# Recognition of a DUF695 protein by a designed minibinder

The target is a DUF695 domain-containing protein from Campylobacter curvus, and the sequence used here may represent one domain of it.

Target sequence: MFSKFFGKKQPEQKLQIPQDWGIYMCRVDDKEASFRINLALASIAPIKGYDTRVCIRTWLLNPSERGFPTNEEVQTLYDIEDALMNELEAKGTVFVGTVKSDGWLDSWLYAKGVKDYEAIINEKFSLFKGYKYSIDIKNYAQWETYF

Its site spans a sheet and the neighboring helices. A strand running from W21 to V28 offers an exposed edge, F35, I37, L39, V99 and W108 form a hydrophobic face, and a helix to one side presents Y78, D79 and D82.

Starting binder, a 69-residue minibinder: SLFLALLLLYRLINRQILKDYKKKSLSKVKRFKINVGGKEYKVEIYPVRVSKRKSPRDSIEVVDVPLDQ

Folding the sequences together gives this model.
């Protein structure tokens, strides 16, 4: 980590990701979903070299009847997001959005190349007792998850 | 499988949101149908007003969506 920082070009820390976050409530038949999306990425994506899509699903511990986080749980979900994104973005990933629905929260990221993202995610979740999660890493060069 | 079908459904909804953003039509409720895995879904999309849009970690998550009824 630090050897890359001191002895190598640092393109991931020099890349400025534009920010324009929109939130959309969706009804899909009788179920609800909330989308939080960095809309500014639409003008620059697909970002060259960012072929790796990382999807992290976190299952809520105590979802409301609508399947969303309660006020009591939402701060912990923010803390999980911060723990994940601080490290993953420091490794050059791009956080593109989240979907909340039916008792789960998906976080979508794109990344350059192959790195040990799964180990990072496992380590961060070890700090948060009782949370179930899954990790899905795919090669989606056309940003098929964002588009 | 059911999991893969649901994942595809939410990707297609996100795609529609981005299309509407590019056409600058995000200020209105959108209604449409999506077919996934042999099942048709009725979808309604509403833009949600937020206090700050420059960062995912500002107070958006705190003041964003009413999480309890």
């Amino acid at each position: 980590m630090f050897s890359k920082f001191f002895g190598k070009k640092q393109p991931e820390q020099k890349l400025q990701i534009p920010q324009d976050w929109g939130i959309y409530m969706c009804r899909v038949d009788d179920k609800e979903a909330s989308f939080r999306i960095n809309l500014a990425l639409a003008s620059i994506a697909p970002i060259k070299g960012y072929d790796t899509r990382v999807c992290i699903r976190t299952w809520l511990l105590n979802p409301s009847e609508r399947g969303f986080p309660t006020n009591e749980e939402v701060q912990t979900l923010y803390d999980i997001e911060d723990a994940l994104m601080n490290e993953l973005e420091a490794k050059g990933t791009v956080f593109v959005g989240t979907v909340k629905s039916d008792g789960w929260l998906d976080s979508w990221l794109y990344a350059k190349g192959v790195k040990d993202y799964e180990a990072i995610i496992n380590e961060k979740f070890s700090l948060f007792k009782g949370y179930k999660y899954s990790i899905d890493i795919k090669n989606y060069a056309q940003w098929e998850t964002y588009f | 499988s059911l999991f893969l079908a649901l994942l595809l459904l939410y990707r297609l909804i996100n795609r529609q949101i981005l299309k509407d953003y590019k056409k600058k039509s995000l200020s209105k409720v959108k209604r449409f149908k999506i077919n996934v895995g042999g099942k048709e879904y009725k979808v309604e999309i509403y833009p949600v007003r937020v206090s700050k849009r420059k960062s995912p970690r500002d107070s958006i998550e705190v003041v964003d969506v009413p999480l309890d009824q």

In the starting model, the binder's first helix lay across the hydrophobic face, its second strand and the following loop paired with the target's edge strand, and its short second helix approached target Y78. Each step applied several changes to the running best and was compared with it. All structures and outcomes here were computed, not measured.

## Step 1: L7H and L26F

The binder changes L7H and L26F were predicted to be neutral, and the starting design remained the running best. In the first helix, leucine had only grazed target D106, and histidine came just as loosely near target R53 and D136. At loop position 26, phenylalanine rested against target Y24 as leucine had.

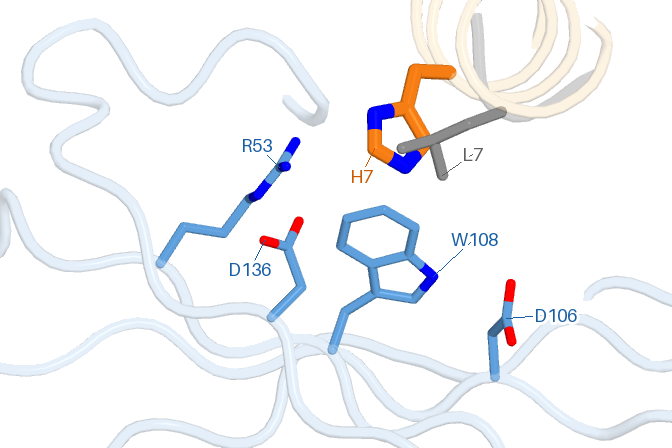
L7H is shown with target R53, D106, W108 and D136 in blue, the old side chain in gray and the new one in orange. Dashes in these pictures mark polar contacts in a single prediction; the text counts only contacts that most of the models share.

## Step 2: F3H, P66F and L67Y

With F3H, P66F and L67Y, the ranking stayed about level, and nothing was kept. Binder F3, in the first helix, had brushed target R57, while P66 in the tail had brushed target R66. None of the new side chains held a steady contact, so little was lost or gained.

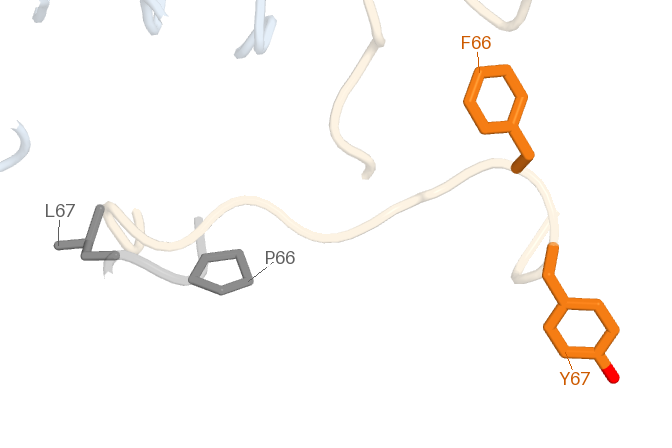
L67Y and P66F are shown with the old binder laid onto the new pose and no target residue close enough to draw.

## Step 3: I17W, K22A and D64N

Together, I17W, K22A and D64N were predicted to weaken binding and were discarded. The variant could not be placed reliably. Binder I17, in the first helix, had nestled among target Y24, F35 and I37, where a bulky indole might not fit. That explanation remained an inference, since the marginal K22 and the tail's D64, which lay against target I23, changed too.

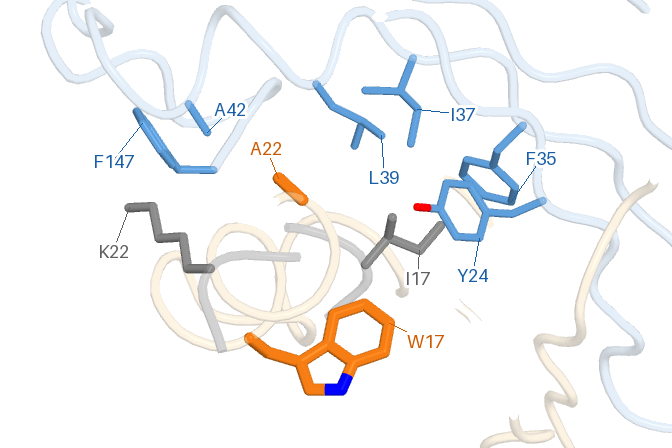
I17W and K22A are shown on the earlier design's pose, near target Y24, F35, I37, L39, A42 and F147.

## Step 4: Y21H, E44D and Y46E

The combination of Y21H, E44D and Y46E was predicted to be harmless but was not adopted. In the first helix, histidine gave up tyrosine's hydrogen bond to target D20 and its contact with target L39. Binder positions 44 and 46 kept their backbone hydrogen bonds to target R27 and M25. Such strand pairing uses main-chain atoms, which probably explained the tolerance.

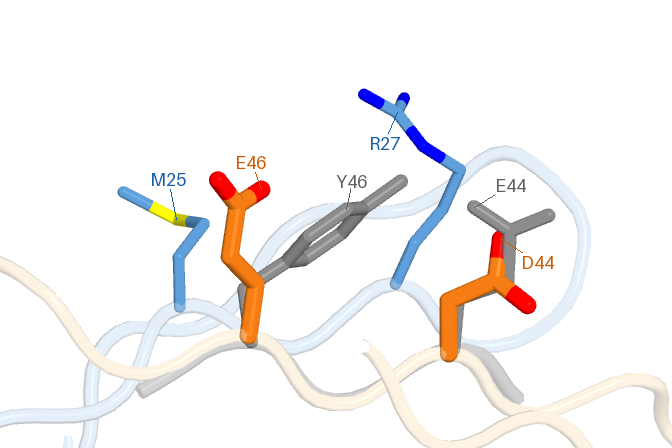
E44D and Y46E are shown beside target M25 and R27.

## Step 5: K39H, K42D and V43D

K39H, K42D and V43D, all in the binder's second strand, were predicted to be strongly deleterious and were dropped. No dependable pose emerged. Binder K39 had been peripheral, but K42 had paired through its backbone with target D29, and V43 had rested on target V28. Aspartate is a poor strand former, and here it could have repelled target D29 or forced a charge against target V28.

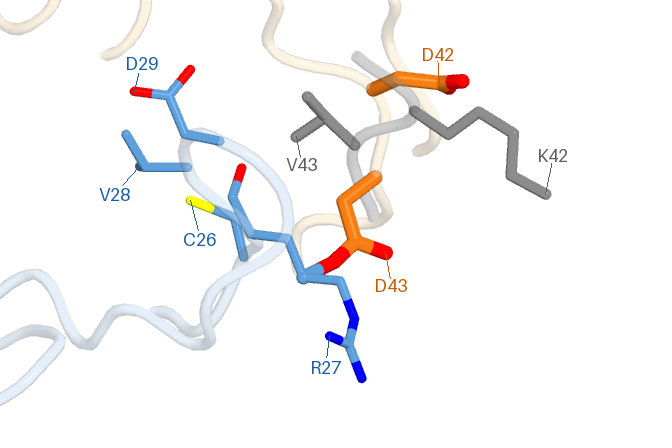
K42D and V43D are shown with target C26, R27, V28 and D29.

## Step 6: K39L, Y46L and L67Y

A variant carrying K39L, Y46L and L67Y ranked about the same, leaving the running best in place. Binder position 39 lost only a glancing contact with target D29. Leucine at 46 preserved the backbone pairing with target M25 but not the side-chain contact, which the new tail tyrosine supplied instead.

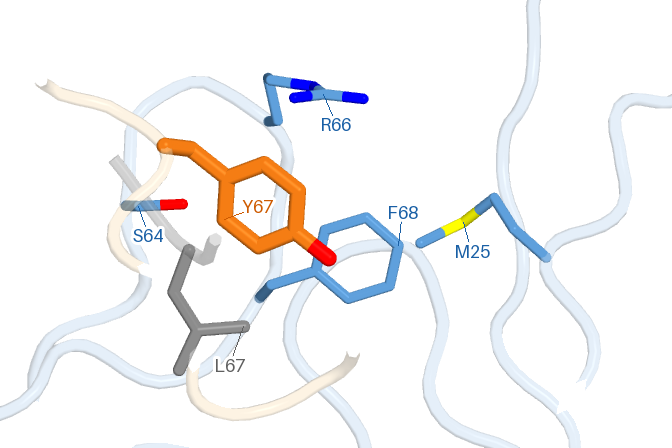
L67Y is shown near target M25, S64, R66 and F68, with the old binder laid onto the new pose.

## Step 7: Y21R, Y46W and L67A

The predicted effect of Y21R, Y46W and L67A was neutral, and they were set aside. Binder R21 formed a salt bridge with target D20, and W46 spread over target M25, C26 and R27, while A67 stayed free. However, the pose shifted and the first helix lost contacts with target I37 and F147, perhaps offsetting the gains.

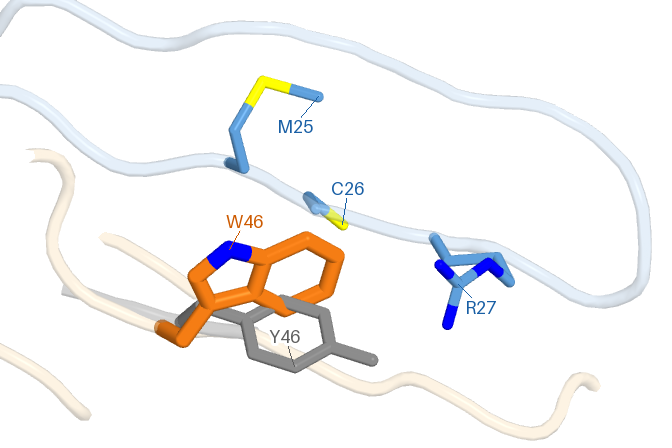
Y46W is shown with target M25, C26 and R27.

## Step 8: L26F, K54Q and Q69L

The loop changes L26F, K54Q and Q69L left the ranking essentially unchanged and were not retained. Binder F26 only skimmed target Y24 this time, and glutamine at 54 stayed as loosely associated with target Q19 and W21 as lysine had been. The terminal leucine found target R27, with no evident benefit.

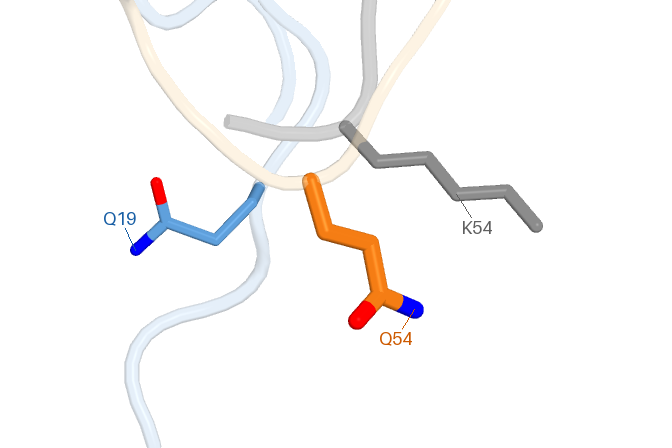
K54Q is shown beside target Q19.

## Step 9: K39P, E61M and L67K

K39P, E61M and L67K were predicted to be harmless, and the running best stood. In the binder's second helix, methionine lost the hydrogen bond and close contact that E61 had made with target Y78, suggesting that these were dispensable. Binder P39 was out of contact, and K67 merely approached target R66.

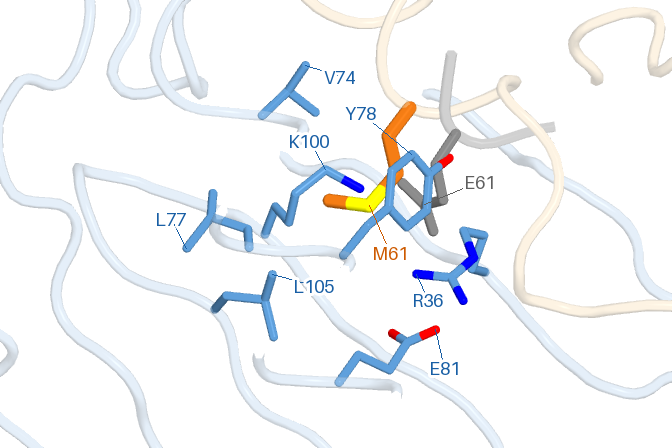
E61M is shown among target residues including R36, Y78, E81 and K100.

## Step 10: K22L, V43E and K54L

The set K22L, V43E and K54L was predicted to destabilize the complex severely and was abandoned. Its placement was too uncertain to interpret. Binder K22 and K54 had made only faint contacts, whereas V43 had lain against target V28. As in step 5, an acid had replaced this valine, making it the likeliest cause, though it was never changed alone.

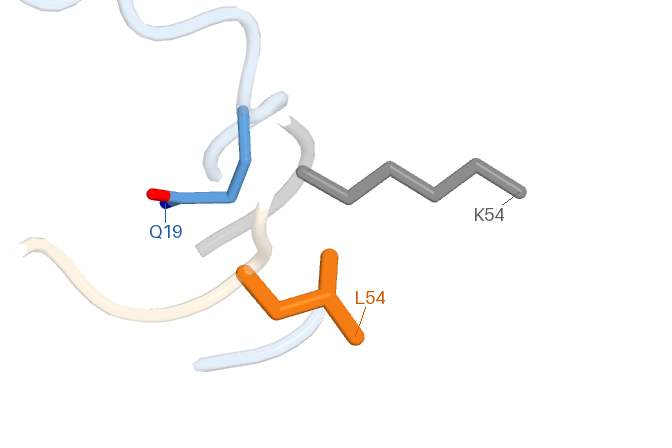
K54L is shown beside target Q19.

## Step 11: F3W and S59A

F3W and S59A were predicted to be beneficial, and the variant became the running best. Where binder F3 had just reached target R57, the larger tryptophan settled against it and target D106; an indole offers a broad surface for an arginine side chain. In the second helix, alanine met target I23 and R36, where serine had made no lasting contact. Either change could have contributed.

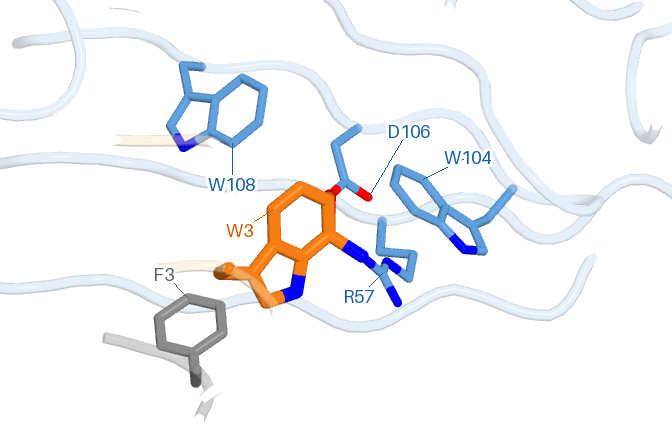
F3W is shown with target R57, W104, D106 and W108, with the old binder laid onto the new pose.

## Step 12: R53G, V63A and L67E

Introducing R53G, V63A and L67E was predicted to be neutral, so none was carried forward. Binder G53 maintained the loop's backbone pairing with target W21, which needed no side chain. In the tail, A63 lost only weak contacts, and E67 traded leucine's contacts with target M25 and E32 for a distant approach to target R66.

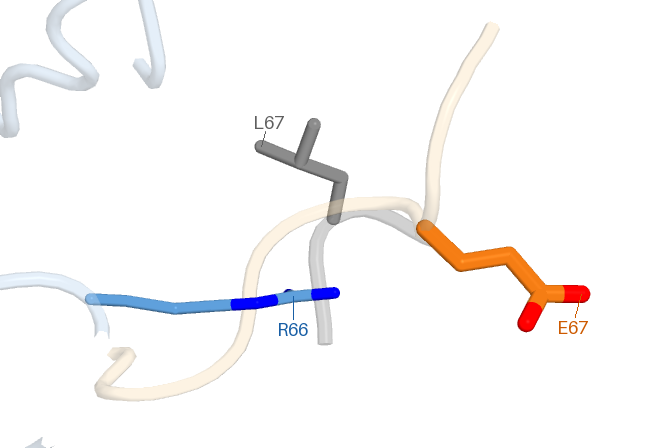
L67E is shown near target R66, with the old binder laid onto the new pose.

## Step 13: L6Q, N14Q and I60A

With L6Q, N14Q and I60A, the design ranked far higher and became the running best. In the first helix, the previously unengaged position 6 gained a hydrogen bond to target R57. Glutamine at 14, a methylene longer than asparagine, reached target F35 instead of skirting target Y146. Alanine at 60 kept isoleucine's contacts with target R36 and Y78.

Binder W3 and L7 also gained contacts with target I135 and D136, respectively. The first helix may have seated better overall, although binder R11 now lay near the like-charged target R53. No single change could be credited.

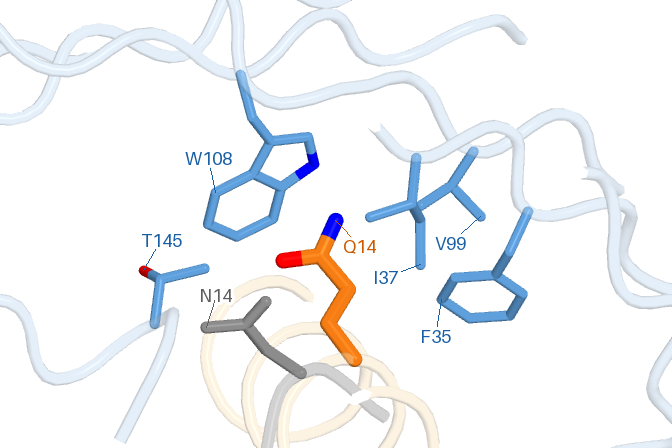
N14Q is shown with target F35, I37, V99, W108 and T145, with the old binder laid onto the new pose.

## Step 14: P56E, V63K and P66A

P56E, V63K and P66A were predicted to be harmful and were left behind. Binder P56, in the second helix, had fitted against target W21 and F95 and hydrogen-bonded through its backbone to target R36. Glutamate did neither, and the preceding loop changed its pairing with the target strand. The tail changes altered only faint contacts with target R66, so losing the proline's fit against the aromatic rings was the more plausible cause.

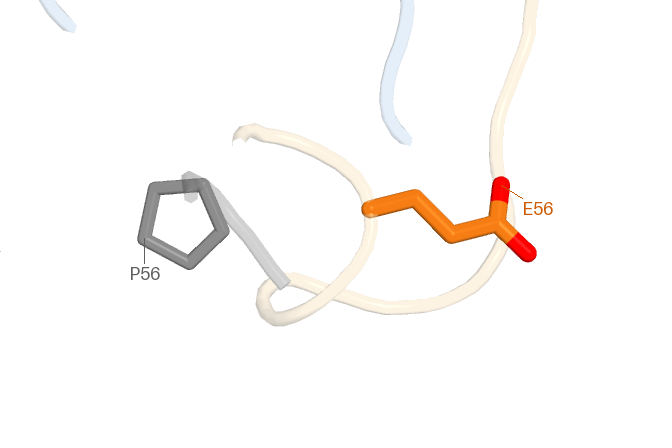
P56E is shown with the old binder laid onto the new pose and no target residue close enough to draw.

## Step 15: R57K and D64H

The pair R57K and D64H ranked lower and was not kept. Binder R57, in the second helix, had lain along target Y78 and formed salt bridges with target D79 and D82. Lysine retained only the bridge to D82, probably because its amine cannot span the acids as a guanidinium group can. Binder H64 preserved the tail's backbone hydrogen bond to target R66.

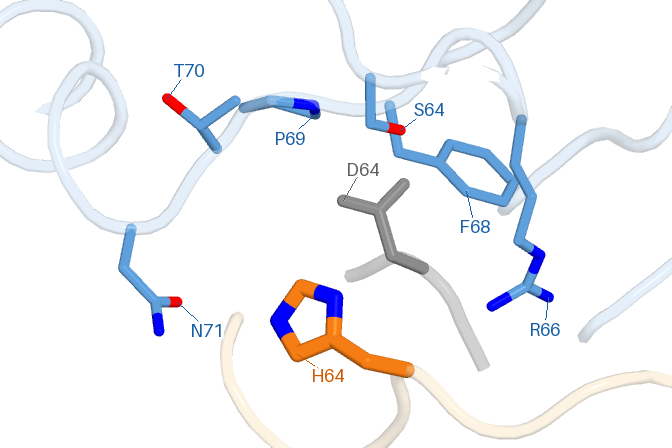
D64H is shown near target S64, R66, F68, P69, T70 and N71.

## Step 16: L4M, V62A and D64H

L4M, V62A and D64H were predicted to strengthen binding, and all were carried into the running best. In the first helix, flexible methionine lay against target D136, which leucine had only grazed. Binder A62 lost a slight contact with target I23, and H64 no longer bonded to target R66, so the contacts explained the gain only partly. The presence of D64H here pointed toward R57K as the liability in step 15.

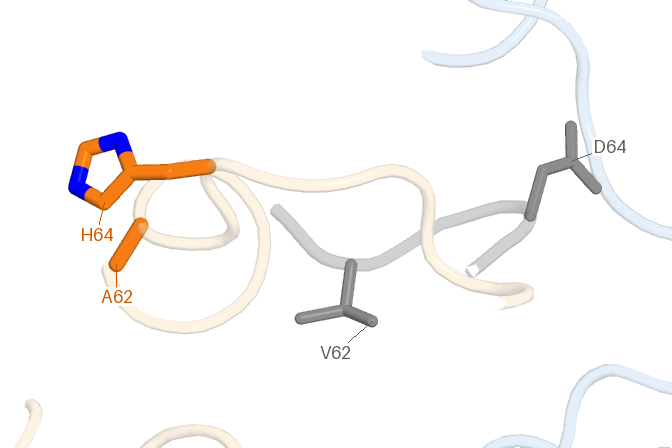
D64H and V62A are shown with the old binder laid onto the new pose and no target residue close enough to draw.

## Step 17: R15Q, S51G and P66A

Combining R15Q, S51G and P66A was predicted to be very harmful, and the running best was retained. Binder R15, in the first helix, had hydrogen-bonded to the backbone of target T145 and rested on target F147; the shorter, uncharged glutamine did neither. Near the new glycine, binder R49 and V50 lost their backbone pairing with target I23, possibly through added flexibility. Position 66 had no steady contact before or after.

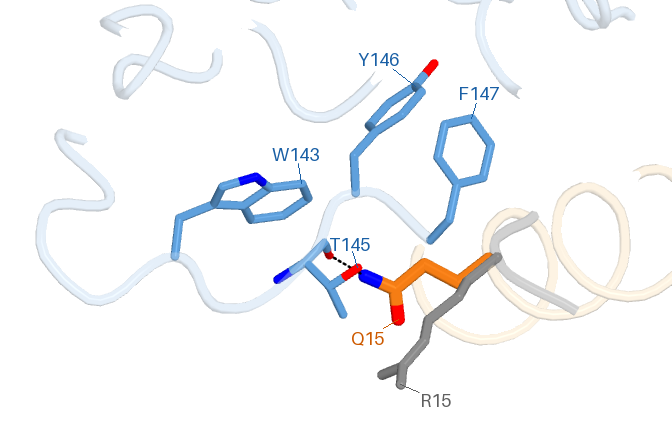
R15Q is shown with target W143, T145, Y146 and F147.

## The final design

The best design overall came from step 16 and carried F3W, L4M, L6Q, N14Q, S59A, I60A, V62A and D64H. It ranked far higher than the start, and its interface was predicted with confidence.

Final binder sequence: SLWMAQLLLYRLIQRQILKDYKKKSLSKVKRFKINVGGKEYKVEIYPVRVSKRKSPRDAAEAVHVPLDQ

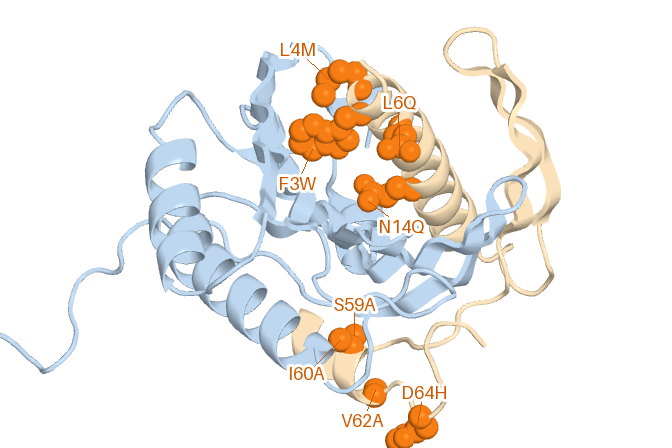
The final complex is shown with the target in pale blue, the binder in pale orange and the side chains that differ from the start as orange spheres.

## What this target wants from a binder

The predictions favored a first helix that covered the target's hydrophobic face with binder L7, Y10, I13, I17 and L18. They also favored a large aromatic residue at position 3 and a hydrogen-bonding glutamine at 6, both against target R57, along with methionine at 4, glutamine at 14 and arginine at 15 beside target T145 and F147. These preferences were inferred from grouped changes.

Along the target's edge strand, the models favored continued backbone pairing from binder positions 42 to 53, with considerable side-chain freedom at 44, 46 and 53. In the second helix, they favored proline at 56 against target W21 and F95, arginine at 57 facing target D79 and D82, and small alanines at 59 and 60. Binder positions 21, 39 and 67 accepted varied chemistry.

The predictions argued against acids at binder positions 42, 43 and 56, tryptophan at 17, shorter replacements for the arginines at 15 and 57, and glycine at 51, although each of these was tried only alongside other changes.